Q: The target is a bacteriophage CI repressor N-terminal domain-containing protein from Nitrospina, possibly just one domain of it.

Target sequence: MGFTDAFNRIRLETDLQTQEELACFLGIRESSVSGAKKRGRFPTGWAEKVSRHYNLRYEWIMEGHEPKRLVPGMNPAEIQQLMDRFWWALLHGSDAGRTRLKETVESVYREARESK

Starting minibinder: SEEARRRLIRASEDLRRAQNNLMRALEENGGNVEDEEVKEAFAELLEAMAEVIDEFMEYRREARRQ

The predicted pose of the binder on its target:
């Protein structure tokens, strides 16, 4: 409910750090954001949009209620780390390890395609 | 062989592009792994990974015949 508390939680978990950045994301004028700050209340429609896009629970944004996320999220840094380990395993592993790696990749691919 | 090396290099470049596409899709969609764009980028990454493994193993096999 409180504007400052809600926006601080958003800052913790997103790249939306300033009122101008929040306004840009929402597609509104910065003056609308500063007006909401003066009124001391974070609009529910804004929280819903942030919640959906950034995979954050609405109730966590607005009230601080755990859990922060219901669906596990993944950030780009985790992808880079995975790929670094993939290359290391490919370049330095055994042929048996390379075969097992391929079998695992293909299995995950098939599983992902079936869940679509 | 030189042909096997070229195939491996091309597969590696494709993997790098697929990795970058997934990272971009995650940034644009808040890390949401259920987003359809993210799911497609993930599938493309898996395909590229399988191709790199194939080409790396083929390159090594041909190098042993030399």

A: Every structure and outcome here is a computational prediction, not a measurement.

Q: What does the first step, E36R/D54L/F56H, do to the binder?

A: It underperforms in silico, so the starting design remains the parent. In the binder's second helix, L54 still touches target K102 but cannot form the salt bridge that D54 makes. F56 lies against target L90, L91 and R98, whereas the smaller, more polar H56 keeps only L90. Position 36 makes no lasting contact either way. Both losses could matter, and new contacts between binder V33 and target P72 apparently do not compensate.

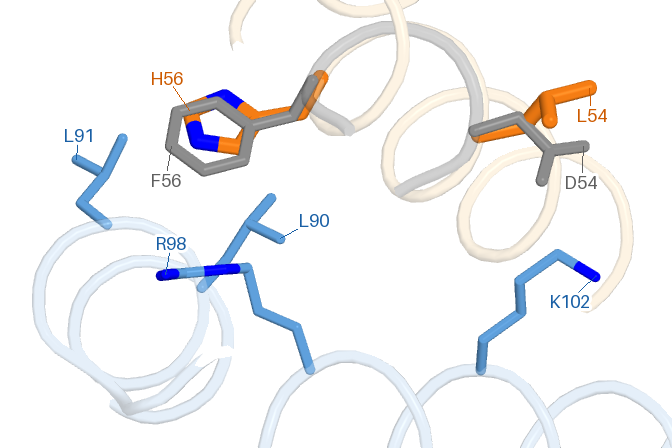
F56H and D54L near target L90, L91, R98 and K102, with old side chains gray, new ones orange and target residues blue. Only one of the repeated predictions is pictured each time, with dashes for its possible hydrogen bonds; some don't hold up in repeat predictions, and the text doesn't count them.

Q: What about Q19T/L22M/F56Y?

A: Computed binding goes up, and this becomes the parent. In the first helix, T19 stays against target M83 but gives up glutamine's hydrogen bond to target Q80, and M22 takes over leucine's contact with target I79. Y56 retains the aromatic ring and all of phenylalanine's partners. The contacts do not explain the gain, and no single edit can be credited.

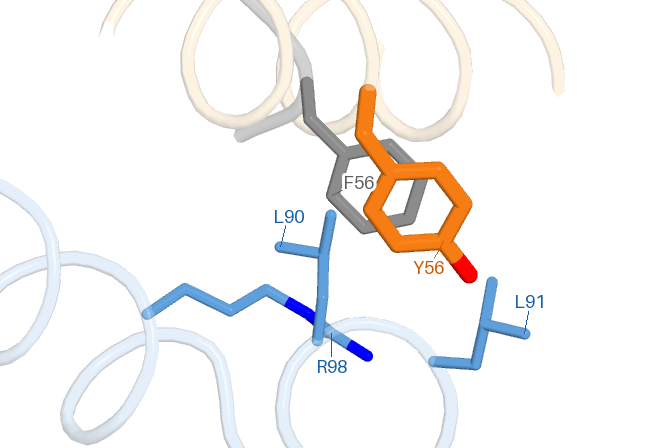
F56Y beside target L90, L91 and R98.

Q: How does E27K/E40F/I53D fare?

A: It underperforms by a wide margin and is dropped. The predicted placement of the binder becomes unreliable, so its new contacts are unknown. In the parent, E27 and E40 only graze target P76 and K116, while I53 nestles among target F86, L90, L101 and K102. Putting a carboxylate in that largely hydrophobic site is the likeliest problem, though the edits are not separated.

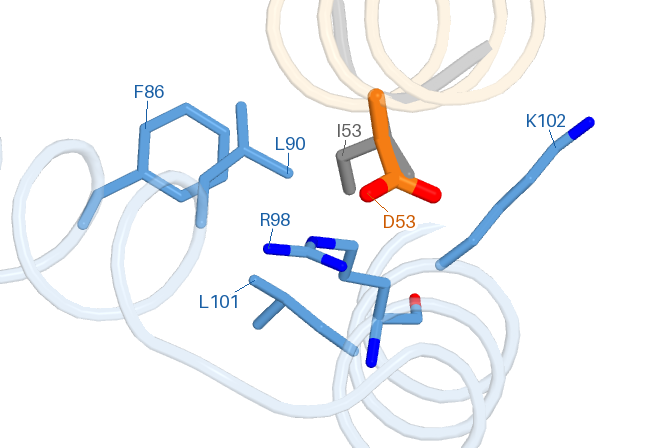
I53D, with the variant laid onto the parent's pose, among target F86, L90, R98, L101 and K102.

Q: And M49W, in the middle of the second helix?

A: It is predicted to diminish binding sharply, so methionine stays. M49 rests against target M83, F86 and V105. Tryptophan keeps these and adds target L82, and binder V52 picks up target F86, but binder F42 loses target V108. The large, rigid ring may shift the helix where a flexible chain fits comfortably. Touching more residues need not mean fitting better.

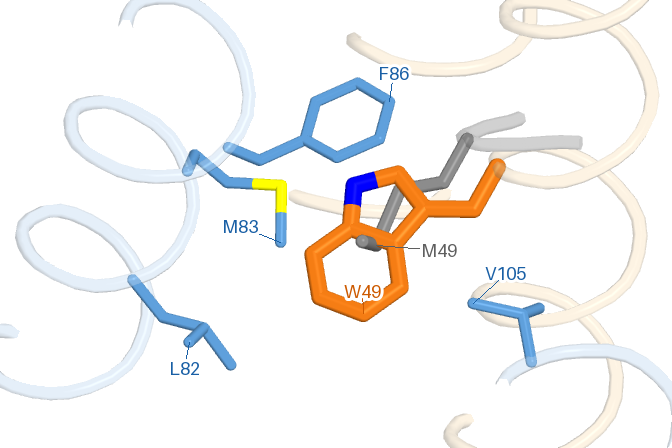
M49W among target L82, M83, F86 and V105.

Q: What happens with E40D alone?

A: Computed binding is essentially unchanged, and the parent keeps E40. The glutamate only brushes target K116, while the shorter aspartate forms a salt bridge with it. Such a pair may be worth little at the edge of an interface, where water competes for both charges.

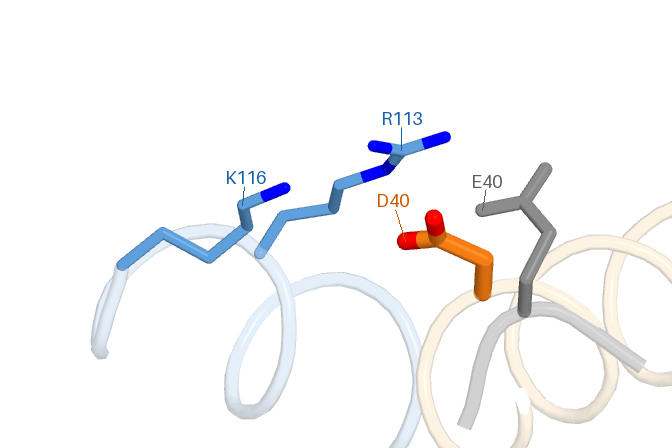
E40D near target R113 and K116.

Q: Where does A43I/R60L lead?

A: This pair outperforms the parent in silico and replaces it. A43 reaches only target Y109, whereas isoleucine also covers A112, R113 and K116, plausibly filling spare room along that target helix. L60 gives up arginine's salt bridge to target D95, but stays against target R98 without bringing a second positive charge. Elsewhere, binder E36 pairs with target K116, and binder R64 now sits near the like-charged R98. Either edit, or both, could supply the gain.

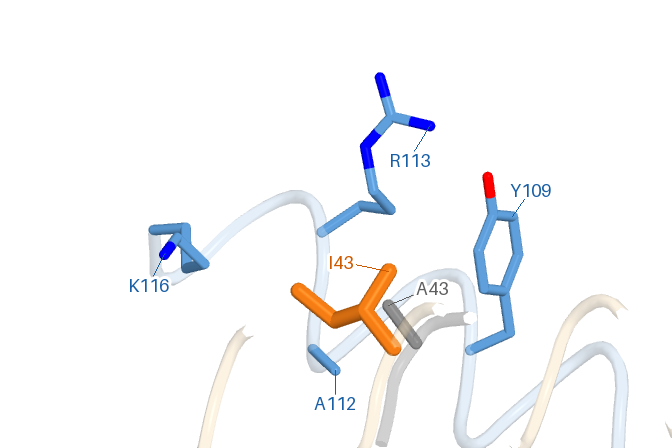
A43I against target Y109, A112, R113 and K116.

Q: Does E27D, near the end of the first helix, change anything?

A: It performs about the same in silico and is not kept. E27 skims target P76, and D27 skims both P76 and target D15. The salt bridge from binder E36 to target K116 disappears without evident cost, again suggesting that charge pairs there count for little.

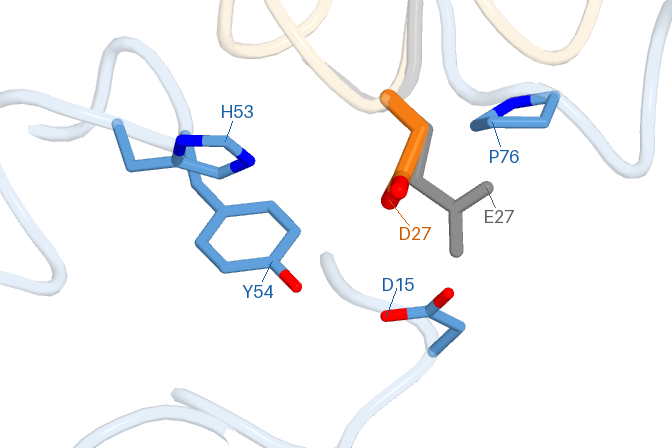
E27D, with the old binder laid onto the new pose, near target D15, H53, Y54 and P76.

Q: What is the outcome of T19I?

A: Computed binding goes down, so T19 stays. Both side chains lie against target M83, and the only new contact is between binder E27 and target H53. A site beside the polar target Q80 may suit threonine or the original glutamine more than isoleucine, but the contacts do not establish that.

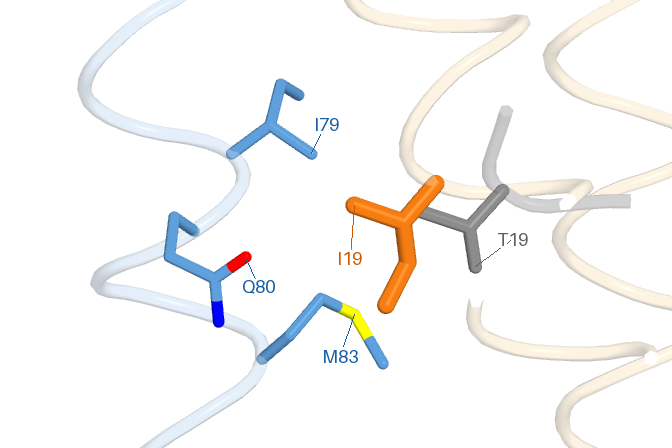
T19I near target I79, Q80 and M83.

Q: How about M22F/V33S/R64N?

A: The trio underperforms in silico and is set aside. F22 meets target I79 just as methionine does. In the binder's loop, V33 lightly touches target P72, G73 and M74, but serine retains only P72. N64 loses both the salt bridge to target D95 and the like-charge proximity to target R98. Binder L26 also slips off target P76, while binder G30 gains a backbone hydrogen bond to target R52. With so much shifting, the cause cannot be pinned on one edit.

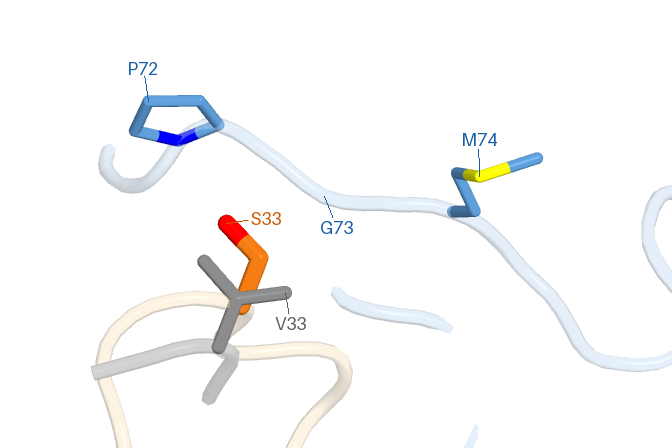
V33S beside target P72, G73 and M74.

Q: What does L46I do?

A: It is predicted to diminish binding, and leucine is retained. Both isomers contact target V105, V108 and Y109, but neighboring binder E47 loses its hydrogen bond to Y109, and binder D54 comes near the like-charged target E106. Isoleucine branches closer to the backbone, which may nudge the helix out of its preferred fit.

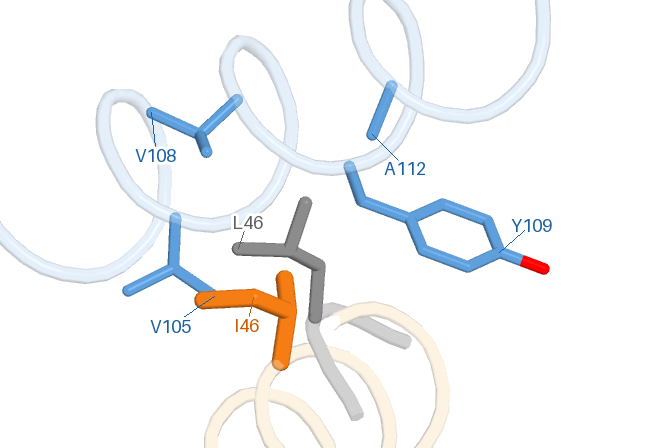
L46I among target V105, V108, Y109 and A112.

Q: And A50L, one helical turn further along?

A: This edit is predicted to boost binding and joins the parent. Alanine scarcely reaches target V105 and E106, while leucine settles against both and extends to target Y109. It probably fills a gap and buries more nonpolar surface, with a side chain well suited to a helix. Because it comes alone, the gain belongs to this edit.

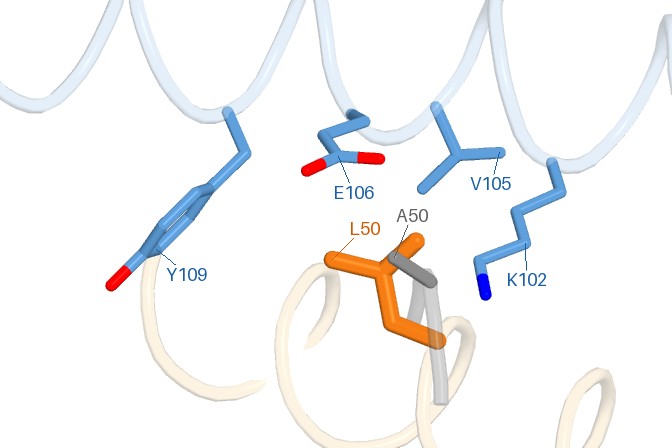
A50L near target K102, V105, E106 and Y109.

Q: What comes of L26A/N32D?

A: Computed binding drops, and the parent stands. L26, in the first helix, covers target M74, P76 and I79, whereas alanine makes only faint contact with M74 and I79. In the loop, N32 hydrogen-bonds to the backbone of target H53 and leans on target Y54, and aspartate holds neither contact. This step alone cannot tell the hydrophobic loss from the polar one.

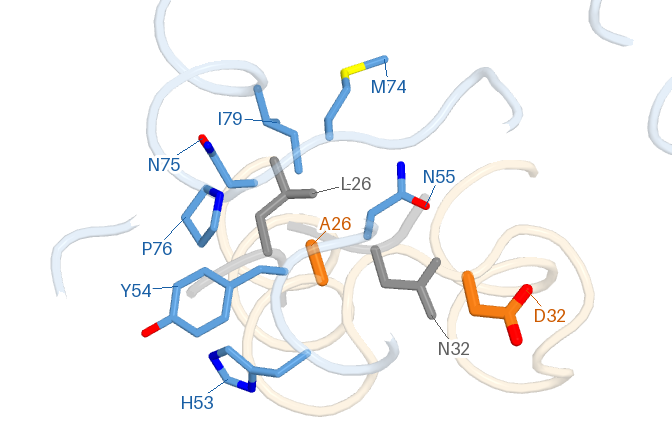
L26A and N32D near target H53, Y54, N55, M74, N75, P76 and I79.

Q: What about R65A, near the binder's C terminus?

A: Predicted binding holds level, and R65 stays. Neither arginine nor alanine engages the target consistently, so there is little at the interface to gain or lose.

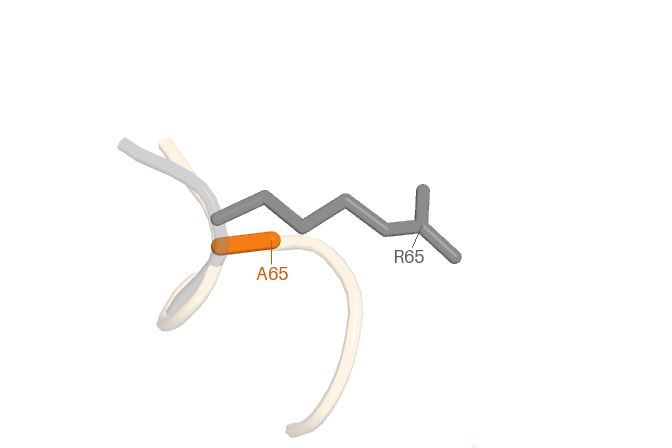
R65A, with no target residue close enough to be drawn.

Q: How does N32D/E40D compare?

A: It matches the parent in silico and is not adopted. D32 again loses target H53 and Y54, while D40 preserves the salt bridge that E40 now makes with target K116. Since E40D was neutral on an earlier parent, N32's contacts look dispensable. By inference, L26A is the likelier reason that L26A/N32D underperforms.

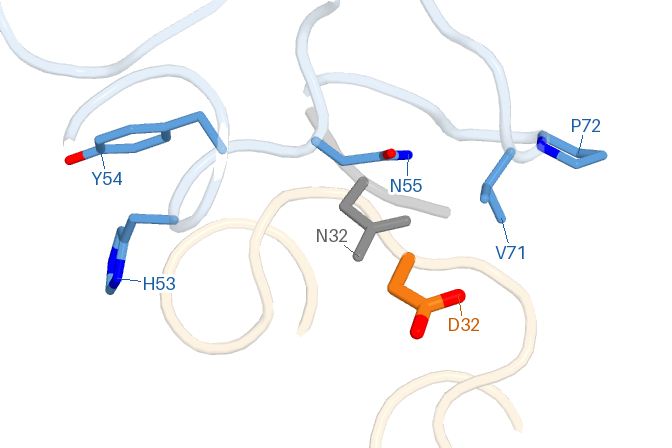
N32D near target H53, Y54, N55, V71 and P72.

Q: What follows from N29L?

A: It underperforms in silico, so asparagine remains. At the end of the first helix, N29 lightly touches target E13, T14, D15 and Y54. Leucine keeps none of these, and the backbone hydrogen bond between binder G31 and target M74 also goes. Asparagine often supports the turn out of a helix, so it may help position the loop.

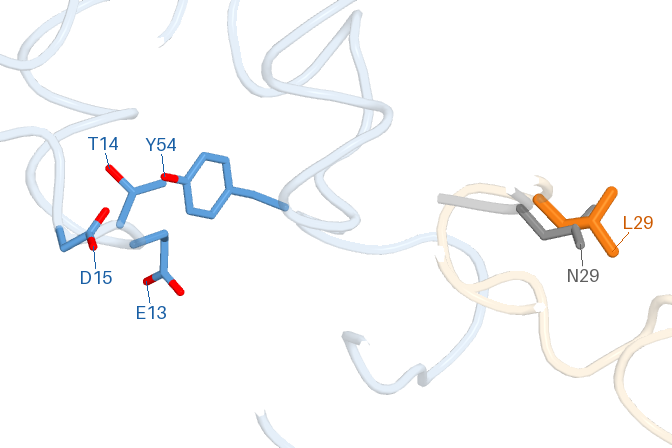
N29L near target E13, T14, D15 and Y54.

Q: And V33L/D35H, both in the loop?

A: Computed binding barely moves, and the parent is unchanged. V33 only grazes target M74, while leucine sits more firmly against G73 and M74. H35 removes a negative charge near target D15 but finds no partner. Both changes look chemically favorable, and the contacts do not explain why no gain follows.

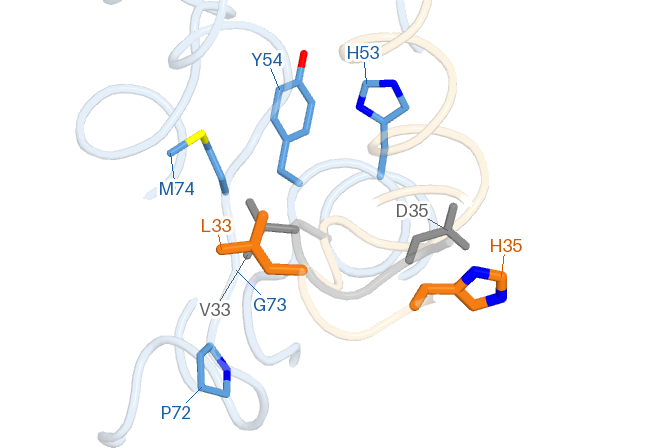
V33L and D35H near target H53, Y54, P72, G73 and M74.

Q: Which design is best overall?

A: The parent established by A50L. It carries Q19T/L22M/A43I/A50L/F56Y/R60L, outperforms the starting design by a large margin in silico, and has a confidently predicted interface.

Final sequence: SEEARRRLIRASEDLRRATNNMMRALEENGGNVEDEEVKEAFIELLEAMLEVIDEYMEYLREARRQ

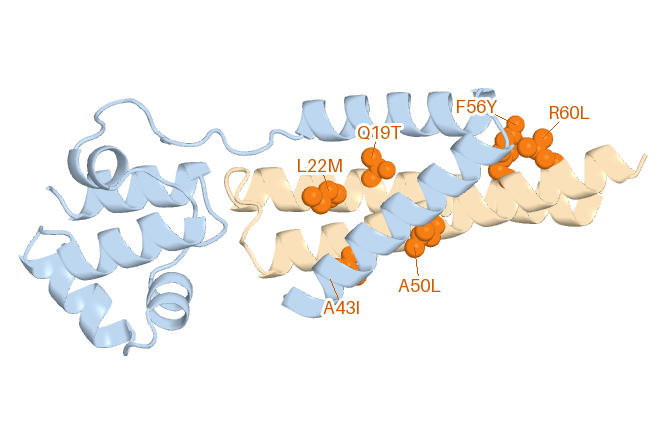
The whole final complex, with the target pale blue, the binder pale orange and side chains that differ from the start as orange spheres.

Q: What does this target want from a binder?

A: The predictions favor a well-fitted hydrophobic face across both binder helices. On the first, L15, M22, M23 and L26 cover target residues from M74 to W87, with threonine preferred to isoleucine at 19. On the second, I43, L46, M49, L50 and I53 meet target F86, L90 and the helix from L101 to R113. Position 46 prefers leucine to isoleucine, 49 methionine to tryptophan, and 50 leucine to alanine. The best design also has aromatic Y56 against target L90, L91 and R98, and L60 beside R98, though neither edit is isolated.

Among the binder's polar residues, the predictions favor keeping N29, and possibly E47 and D54 for their bonds to target Y109 and K102. Edits at binder positions 32, 40 and 65 can leave computed binding unchanged, and adding a salt bridge at the edge brings no clear gain. The changes to avoid are tryptophan at 49, isoleucine at 19 or 46, leucine at 29 and, on less direct evidence, a charge at 53 or a much smaller side chain at 26.